Biochemist: The target is a DUF433 domain-containing protein, with this sequence: MSYLERITVDSEICHGKPCIRGMRWPVEVIIDMIGSGMGFDQILSDHPELEREDIIASLHYAKLSLSGKPLKDVA

The starting minibinder is: MSEEELRRRLKVGGLLILAYVDEDDPDYAKLKEIIEQGPRDARAARRLFRRVRGRLIRAAKRKRLSARQYALMLRDYRTLMRIFRELERREAQ

Co-folded model of the target and the binder:
Amino acid sequence: MSYLERITVDSEICHGKPCIRGMRWPVEVIIDMIGSGMGFDQILSDHPELEREDIIASLHYAKLSLSGKPLKDVA
Amino acid sequence: MSEEELRRRLKVGGLLILAYVDEDDPDYAKLKEIIEQGPRDARAARRLFRRVRGRLIRAAKRKRLSARQYALMLRDYRTLMRIFRELERREAQ
């Protein structure tokens, strides 16, 4: 399964927010954990329903979502 | 556990629970504020999140969550409530 195939966007799930593998697990929560300094091993230990590939997929999705915007156009 | 780590875990746990709360829920905005900014009064925050428990269960039934999904939601809720109780204990110092 490719990384982006792990990302679910479904209006019935978390109001269409990107989530992991059809779970009510928002990608933004994974990004928050990484941004707060949590390592992959800590994240997976705390949340055993997640896989290492889900964390990587979230980062790929975040990169894709930037769409090449210059920093001056981001509030 | 440091207070910084505890508050970080509160934000994560809170966001996971907020994913089950409808955006038109009367408490949604306040719950989100508490999660994003951290509670100013841990006991009041715990009581507010406890009030949401019944609505989470009803939402889970309406959305036909699997037994595993339901168990994970309750685990996340219990973890969050444990964090609020610990913050409350530290505030009572």
């Amino acid at each position: 399964m490719s990384y982006l195939e792990r990302i679910t966007v479904d209006s019935e799930i978390c109001h269409g927010k990107p989530c992991i593998r059809g779970m009510r697990w928002p990608v933004e929560v994974i990004i928050d954990m990484i941004g707060s300094g949590m390592g992959f091993d800590q994240i997976l230990s705390d949340h055993p329903e997640l896989e290492r590939e889900d964390i990587i997929a979230s980062l790929h999705y975040a990169k894709l979502s930037l769409s090449g915007k210059p920093l001056k156009d981001v509030a | 556990m440091s207070e910084e780590e505890l508050r970080r875990r509160l934000k994560v746990g809170g966001l996971l629970i907020l994913a089950y709360v409808d955006e038109d829920d009367p408490d949604y905005a306040k719950l989100k504020e508490i999660i994003e900014q951290g509670p100013r009064d841990a006991r009041a925050a715990r009581r507010l999140f406890r009030r949401v428990r019944g609505r989470l269960i009803r939402a889970a039934k309406r959305k036909r969550l699997s037994a595993r999904q339901y168990a994970l939601m309750l685990r996340d809720y219990r973890t969050l409530m444990r964090i609020f109780r610990e913050l409350e204990r530290r505030e009572a110092q």

All structures are computed, and whether a swap strengthens, weakens or maintains binding is predicted rather than measured.

What happens with the binder swaps L16V and R68M?

Structural biologist: Predicted affinity falls sharply. Binder Leu16, in helix 1, rests against target Trp25 and Val29, while binder Arg68, in helix 4, only grazes target Glu49. Valine may be too short for that hydrophobic patch, but the new design has no reliable bound arrangement to inspect.

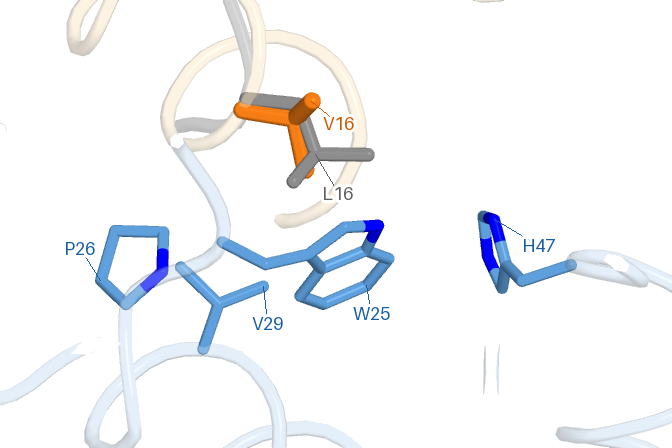
L16V beside target Trp25, Pro26, Val29 and His47, with the old side chain gray, the new one orange and target residues blue. Throughout, dashed lines are the polar contacts of just the one model drawn; a bond that most other predictions lack is treated as absent in the text.

Biochemist: How about Y20S with K63E, again from the start?

Structural biologist: This design is expected to be a stronger binder and becomes the running best. In a binder loop, Lys63 puts a positive charge beside target Arg24. Glutamate makes a salt bridge there instead, lies against target Glu12 and Ile13, and hydrogen-bonds to the backbone of target Cys14. Binder Tyr20 leans on the same arginine, whereas Ser20 hydrogen-bonds to it. Relieving repulsion plausibly helps, though either swap could contribute.

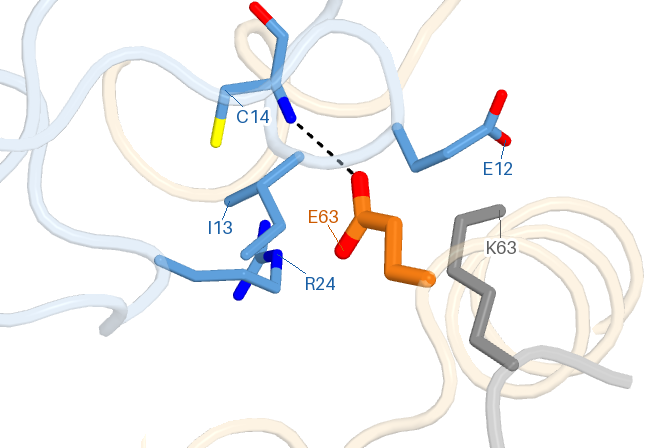
K63E with target Glu12, Ile13, Cys14 and Arg24.

Biochemist: And adding R8S and R75T to that?

Structural biologist: They are predicted to impair binding severely. Binder Arg8 lies against target Met38, and binder Arg75 pairs with target Glu49. Short, neutral replacements would probably lose both reach and charge pairing, although no dependable complex emerges to confirm it.

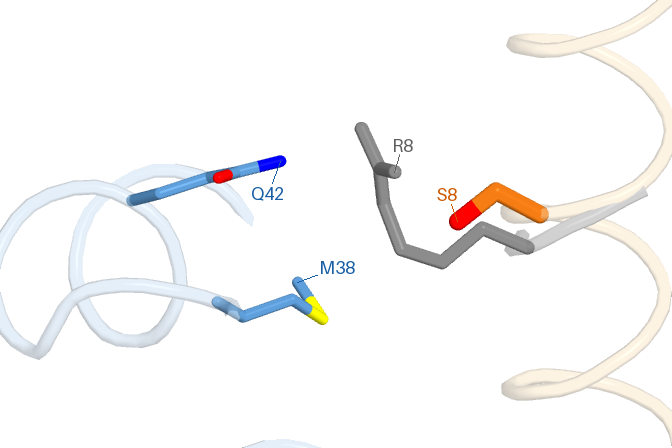
R8S near target Met38 and Gln42.

Biochemist: What do V12A and A19L do in helix 1?

Structural biologist: They are expected to reduce affinity. Binder Ala12 keeps valine's contact with target Met33. Binder Leu19 retains alanine's contacts with target Cys14 and Pro26 and adds target Arg24, but binder Leu16 loses its backbone hydrogen bond to that arginine, and binder Glu63 leaves target Glu12 and Ile13. The extra bulk may displace its neighbours.

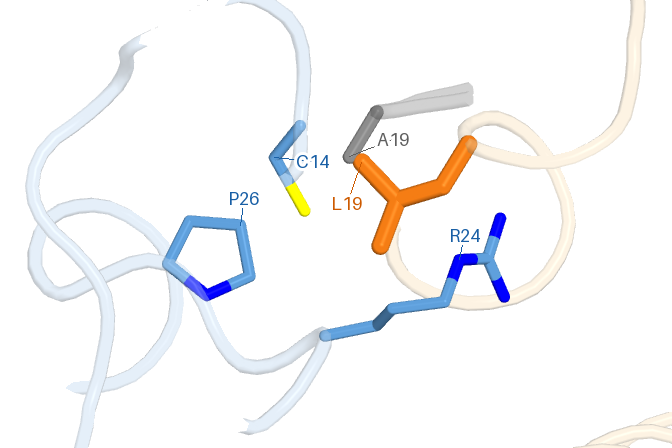
A19L among target Cys14, Arg24 and Pro26.

Biochemist: What about K11S and L15N?

Structural biologist: Predicted affinity drops steeply. Binder Lys11 forms a salt bridge with target Asp32, and binder Leu15 covers target Val29 and Asp32. Serine finds no lasting partner, and asparagine only brushes the valine. This stretch of helix 1 seems to benefit from charge pairing beside hydrophobic packing.

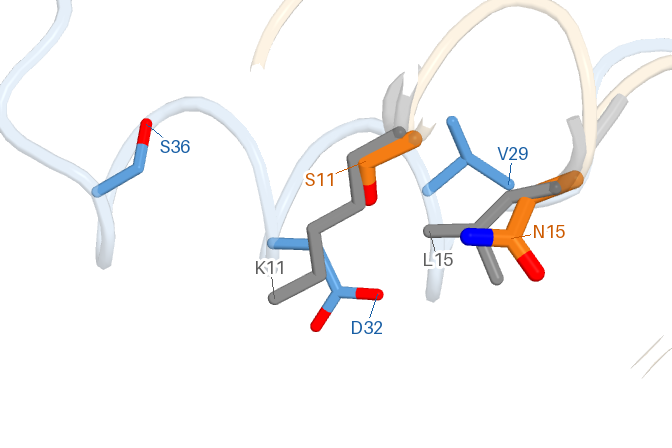
L15N and K11S opposite target Val29, Asp32 and Ser36.

Biochemist: How does I17L with R62A fare?

Structural biologist: The pair is expected to enhance affinity, and both swaps join the running best. Binder residue 17 skims target Arg24 either way. In helix 3, binder Ala62 gives up arginine's faint contact with target Glu12, while elsewhere binder Leu15 comes off target Asp32. These contacts don't explain the gain.

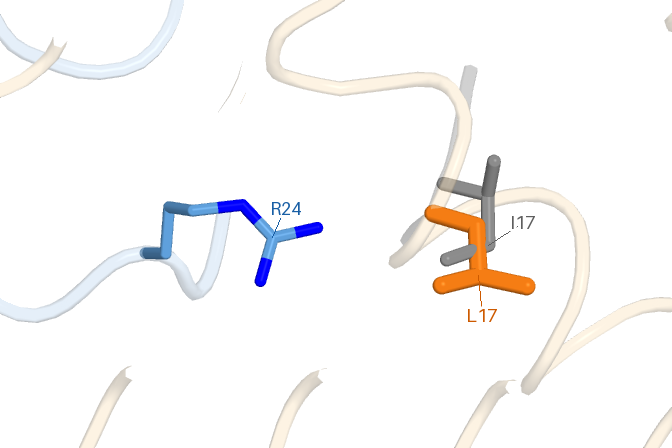
I17L beside target Arg24.

Biochemist: And R8A with R68E?

Structural biologist: That is expected to be a much weaker binder. Binder Ala8 hardly reaches target Met38, where arginine rests, and binder Glu68 loses the marginal contact with target Glu49. Losses spread further: binder Glu5, Arg64 and Gln69 give up interactions with target Gln42, Glu12 and Met23, respectively. Removing positive charge may be costly against this acidic surface.

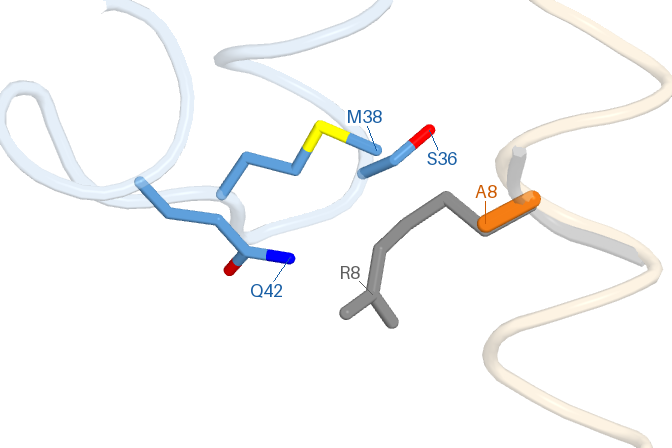
R8A with target Ser36, Met38 and Gln42.

Biochemist: What comes of L16K and V21L?

Structural biologist: They are expected to hurt considerably. Binder Lys16 keeps target Trp25 and gains a salt bridge to target Glu49, but loses leucine's contact with target Val29. Binder Leu72 also comes away from that glutamate. Binder loop residue 21 stays at the fringe of target His15. The new bridge may not repay the cost of putting a charge in a hydrophobic patch.

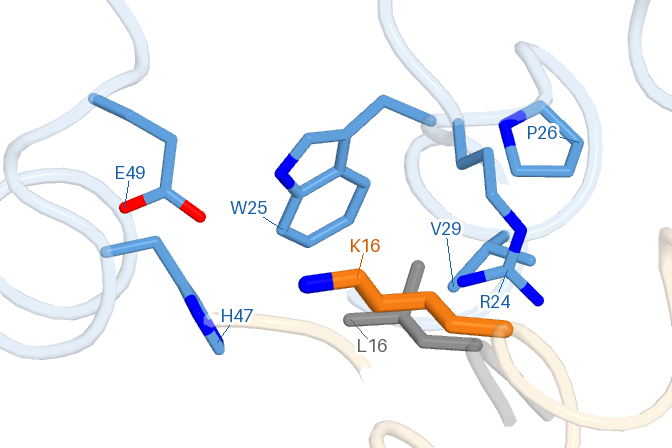
L16K with target Arg24, Trp25, Val29 and Glu49.

Biochemist: What about V12T and E63Q?

Structural biologist: Predicted affinity is essentially unchanged, so the running best stands. Binder Thr12 meets target Met33 as valine does. Binder Gln63 loses target Glu12 but keeps target Ile13 and the hydrogen bond to the target's Cys14 backbone. This suggests that position 63 need not be negative, and that avoiding a positive charge while hydrogen-bonding may suffice.

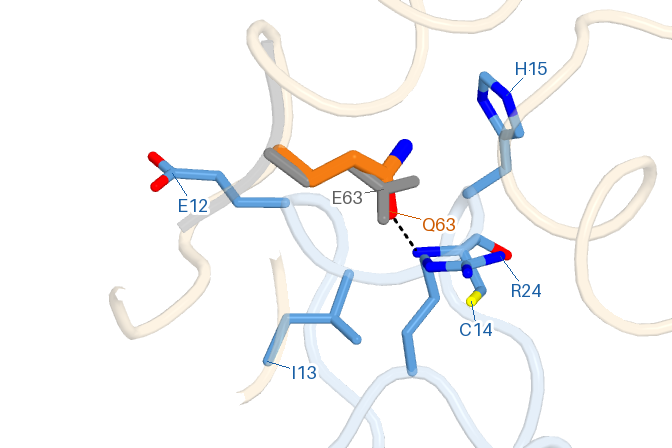
E63Q with target Glu12, Ile13, Cys14, His15 and Arg24.

Biochemist: And Q69A with M73S, in helix 4?

Structural biologist: Predicted affinity falls a long way. Binder Gln69 and Met73 sit against target Met23 and Arg24, respectively. Alanine merely grazes that arginine, and serine holds nothing consistently. The binder shifts, breaking the salt bridge from its Arg9 to target Asp46, among other contacts. The longer side chains may brace its orientation.

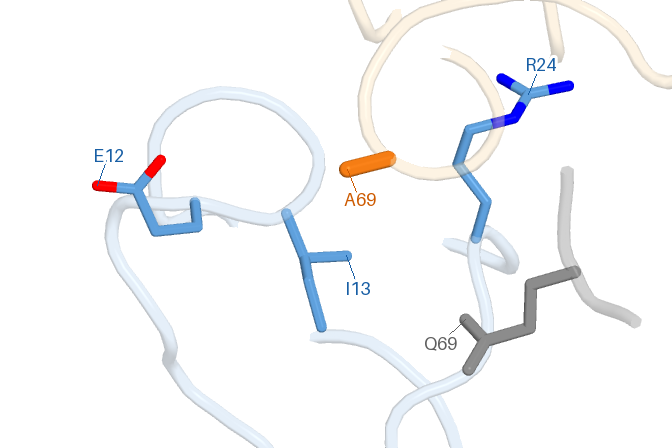
Q69A near target Glu12, Ile13 and Arg24, with the old binder overlaid on the new pose.

Biochemist: How do R9N and A19V do?

Structural biologist: They are predicted to impair binding greatly, and the binder cannot be placed with confidence. Asparagine removes the charge that pairs binder Arg9 with target Asp46, while branched valine may crowd the spot where binder Ala19 meets target Cys14 and Pro26. Either could be responsible.

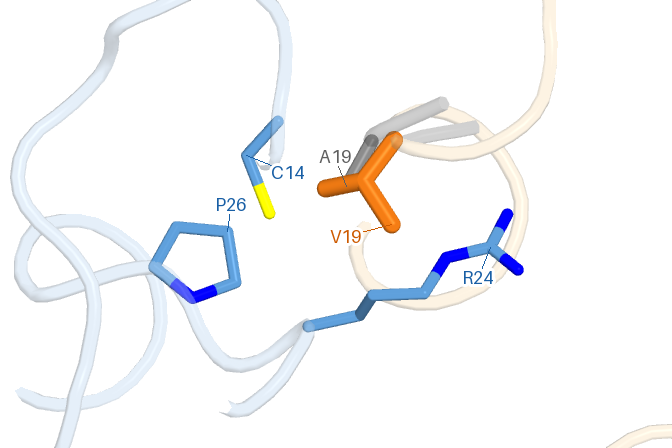
A19V beside target Cys14, Arg24 and Pro26.

Biochemist: What happens with V12I and R68L?

Structural biologist: A far weaker binder is expected. Binder Ile12 keeps target Met33 and also reaches target Val29, but binder Leu68 loses arginine's light touch on target Glu49, and binder Glu5 loses its hydrogen bond to target Gln42. These modest changes don't readily account for so large a drop.

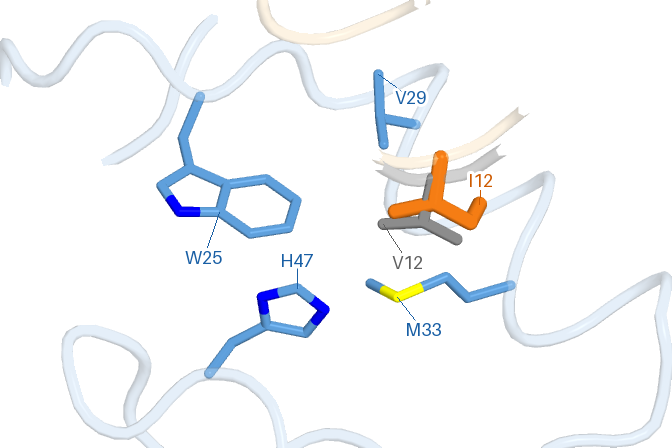
V12I among target Trp25, Val29, Met33 and His47.

Biochemist: And R8F with K11R?

Structural biologist: The pair is expected to reduce affinity substantially. Binder Phe8 extends arginine's contact with target Met38 to target Met33 and Ser36, and binder Arg11 preserves lysine's salt bridge to target Asp32. Binder Glu5 again lets go of target Gln42, but the contacts offer no clear cause. Touching more of the target is no guarantee of improvement.

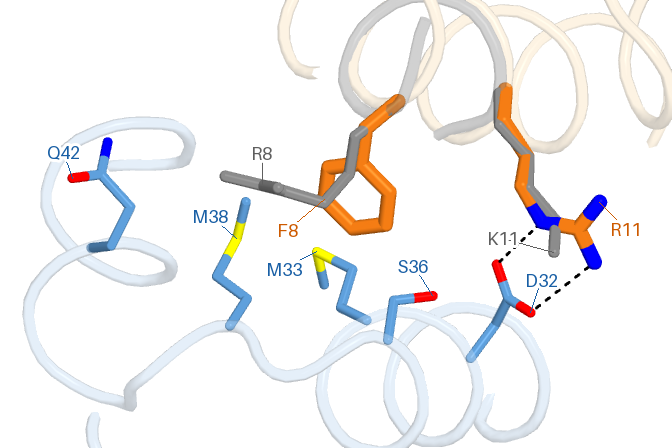
R8F and K11R opposite target Asp32, Met33, Ser36 and Met38.

Biochemist: What about L65E and R68N?

Structural biologist: Predicted affinity falls. In the binder loop, Leu65 lies along target Arg24. Glutamate replaces that packing with a salt bridge, and binder Ser20 loses its hydrogen bond to the same arginine. Binder Asn68 no longer grazes target Glu49. Arginine has a greasy stem as well as a charged tip, and covering it may be worth more here than another charge pair.

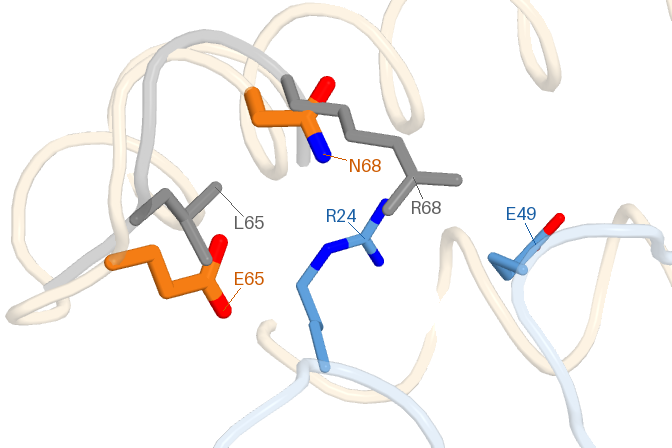
L65E and R68N with target Arg24 and Glu49.

Biochemist: How does E5D with A19W turn out?

Structural biologist: It is expected to hurt badly. The shorter binder Asp5 loses glutamate's hydrogen bond to target Gln42. Binder Trp19 adds target Lys17 to alanine's contacts, but binder Ser20 loses its backbone hydrogen bond to target His15, and binder Glu63 leaves target Glu12 and Ile13. As with leucine, bulk at position 19 seems to disturb the surroundings.

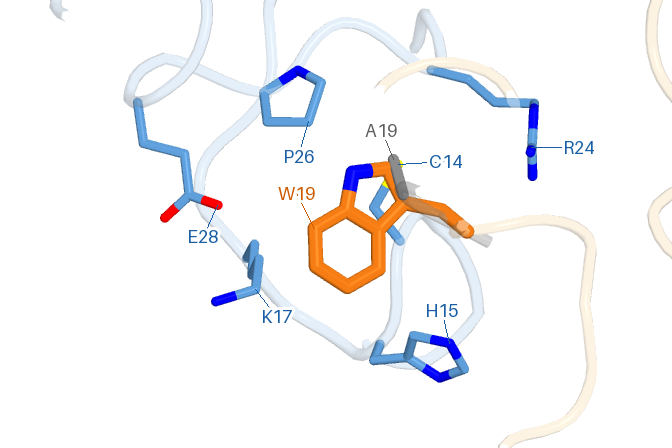
A19W with target Cys14, His15, Lys17 and Pro26.

Biochemist: And L16A with E86R?

Structural biologist: Predicted affinity plunges, leaving no trustworthy model of the complex. Binder Glu86, in helix 4, has no stable target partner, so suspicion falls on trimming binder Leu16 away from target Trp25 and Val29. That fits the valine and lysine designs, though none changes position 16 alone.

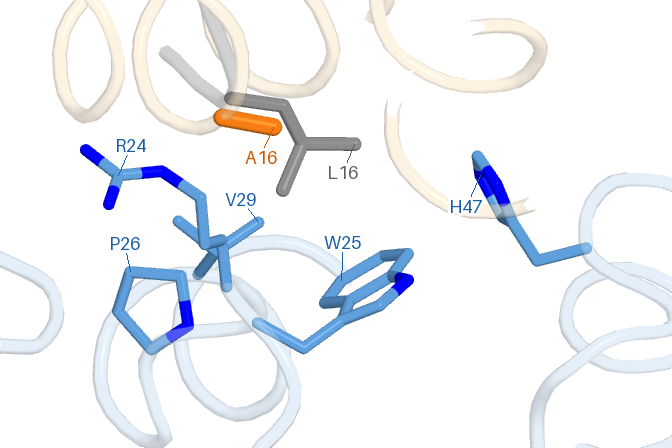
L16A near target Arg24, Trp25, Pro26 and Val29.

Biochemist: What do V12A and I83L give?

Structural biologist: Predicted affinity rises greatly, making this the running best. Binder Ala12 still meets target Met33, and binder residue 83, in helix 4, has no persistent target contact before or after. Elsewhere, binder Leu15 regains target Asp32, binder Asp22 makes a backbone hydrogen bond to target His15, and binder Asp76 bridges to target Arg24. Binder Glu5 and Leu16 release target Gln42 and Val29, so those contacts appear dispensable. The binder may settle differently, though neither swap can take sole credit. Since V12A is tolerated here, A19L looks the likelier culprit in their earlier pairing.

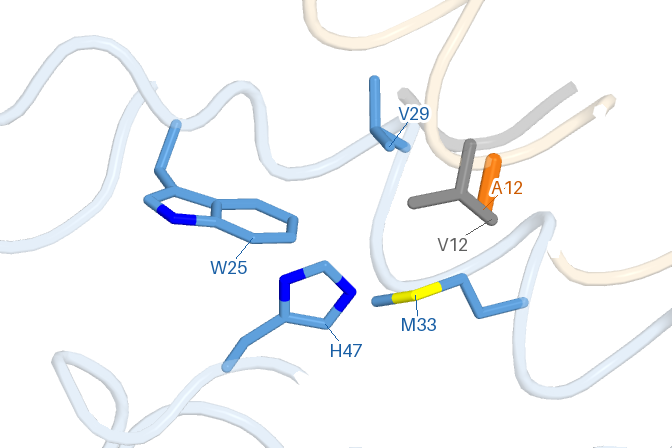
V12A among target Trp25, Val29, Met33 and His47.

Biochemist: What about A19Q and E23Q on that background?

Structural biologist: They are predicted to impair binding markedly. Binder Gln19 keeps alanine's packing and adds hydrogen bonds to target Lys17 and Arg24, while binder loop residue 23 drifts from the edge of target Lys17 to that of target His15. However, backbone hydrogen bonds vanish from binder Leu16 to target Arg24, and from binder Ser20 and Asp22 to target His15. Again, a larger residue 19 seems to gain contacts at its neighbours' expense.

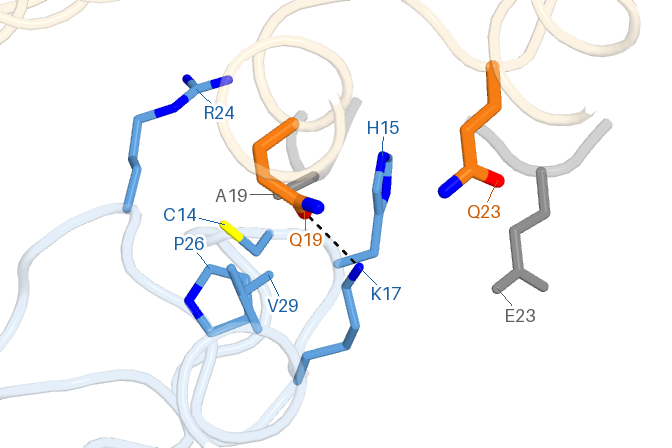
A19Q and E23Q with target Cys14, His15, Lys17, Arg24 and Pro26.

Biochemist: And V21F with R64G?

Structural biologist: This is expected to be a weaker binder. Binder Arg64 holds target Glu12 through packing, a salt bridge and a hydrogen bond between backbones. Glycine keeps none of these and may loosen the loop. Binder Phe21 gains a backbone hydrogen bond to target His15, which valine only skims, but binder Asp22 loses its hold on that histidine.

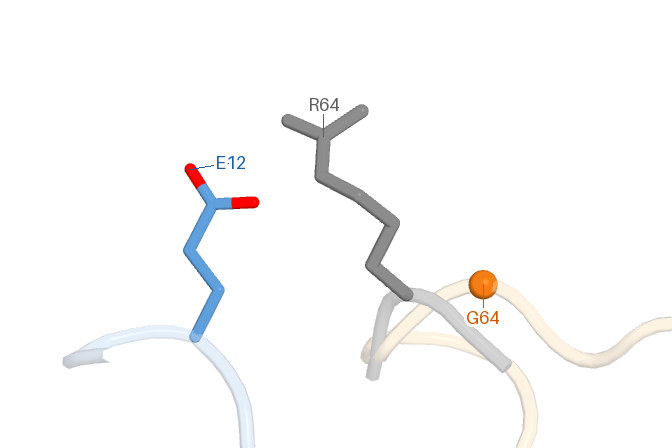
R64G beside target Glu12.

Biochemist: Which design is best overall?

Structural biologist: The one carrying Y20S, K63E, I17L, R62A, V12A and I83L. It has a confidently modelled interface and is predicted to bind far more strongly than the start. Its sequence is: MSEEELRRRLKAGGLLLLASVDEDDPDYAKLKEIIEQGPRDARAARRLFRRVRGRLIRAAKAERLSARQYALMLRDYRTLMRLFRELERREAQ

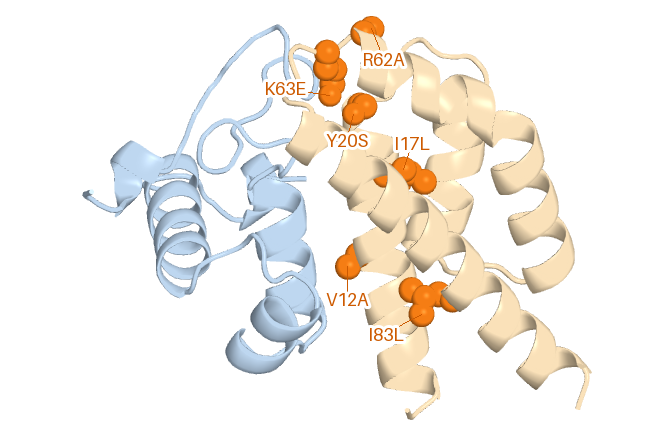
The whole final complex, with the target pale blue, the binder pale orange and side chains that differ from the start as orange spheres.

Biochemist: So what does this target want from a binder?

Structural biologist: The swaps come in pairs, so single-position preferences are inferences. On binder helix 1, the predictions favor leucines at 15 and 16 against target Val29 and Trp25, a compact residue at 12 against target Met33, and alanine at 19 against target Cys14 and Pro26. Alongside them, binder Arg8 reaches target Met38, and binder Arg9 and Lys11 pair with target Asp46 and Asp32.

Around target Arg24, they favor mixed chemistry: polar partners in binder Ser20 and Asp76, and nonpolar cover from binder Leu65 and Met73. Glutamate or glutamine suits binder position 63, bonding to the target's Cys14 backbone. Binder Arg64 and Arg75 supply positive charge for target Glu12 and Glu49, and binder Gln69 supplies the reach for target Met23.

The predictions argue against enlarging binder residue 19, shortening the two leucines or making them polar, placing lysine at 63, or stripping the interface arginines. That may include binder Arg68, since every design replacing it fares worse despite its faint contact. Above all, they disfavor new contacts that come at the price of the surrounding packing and backbone hydrogen bonds.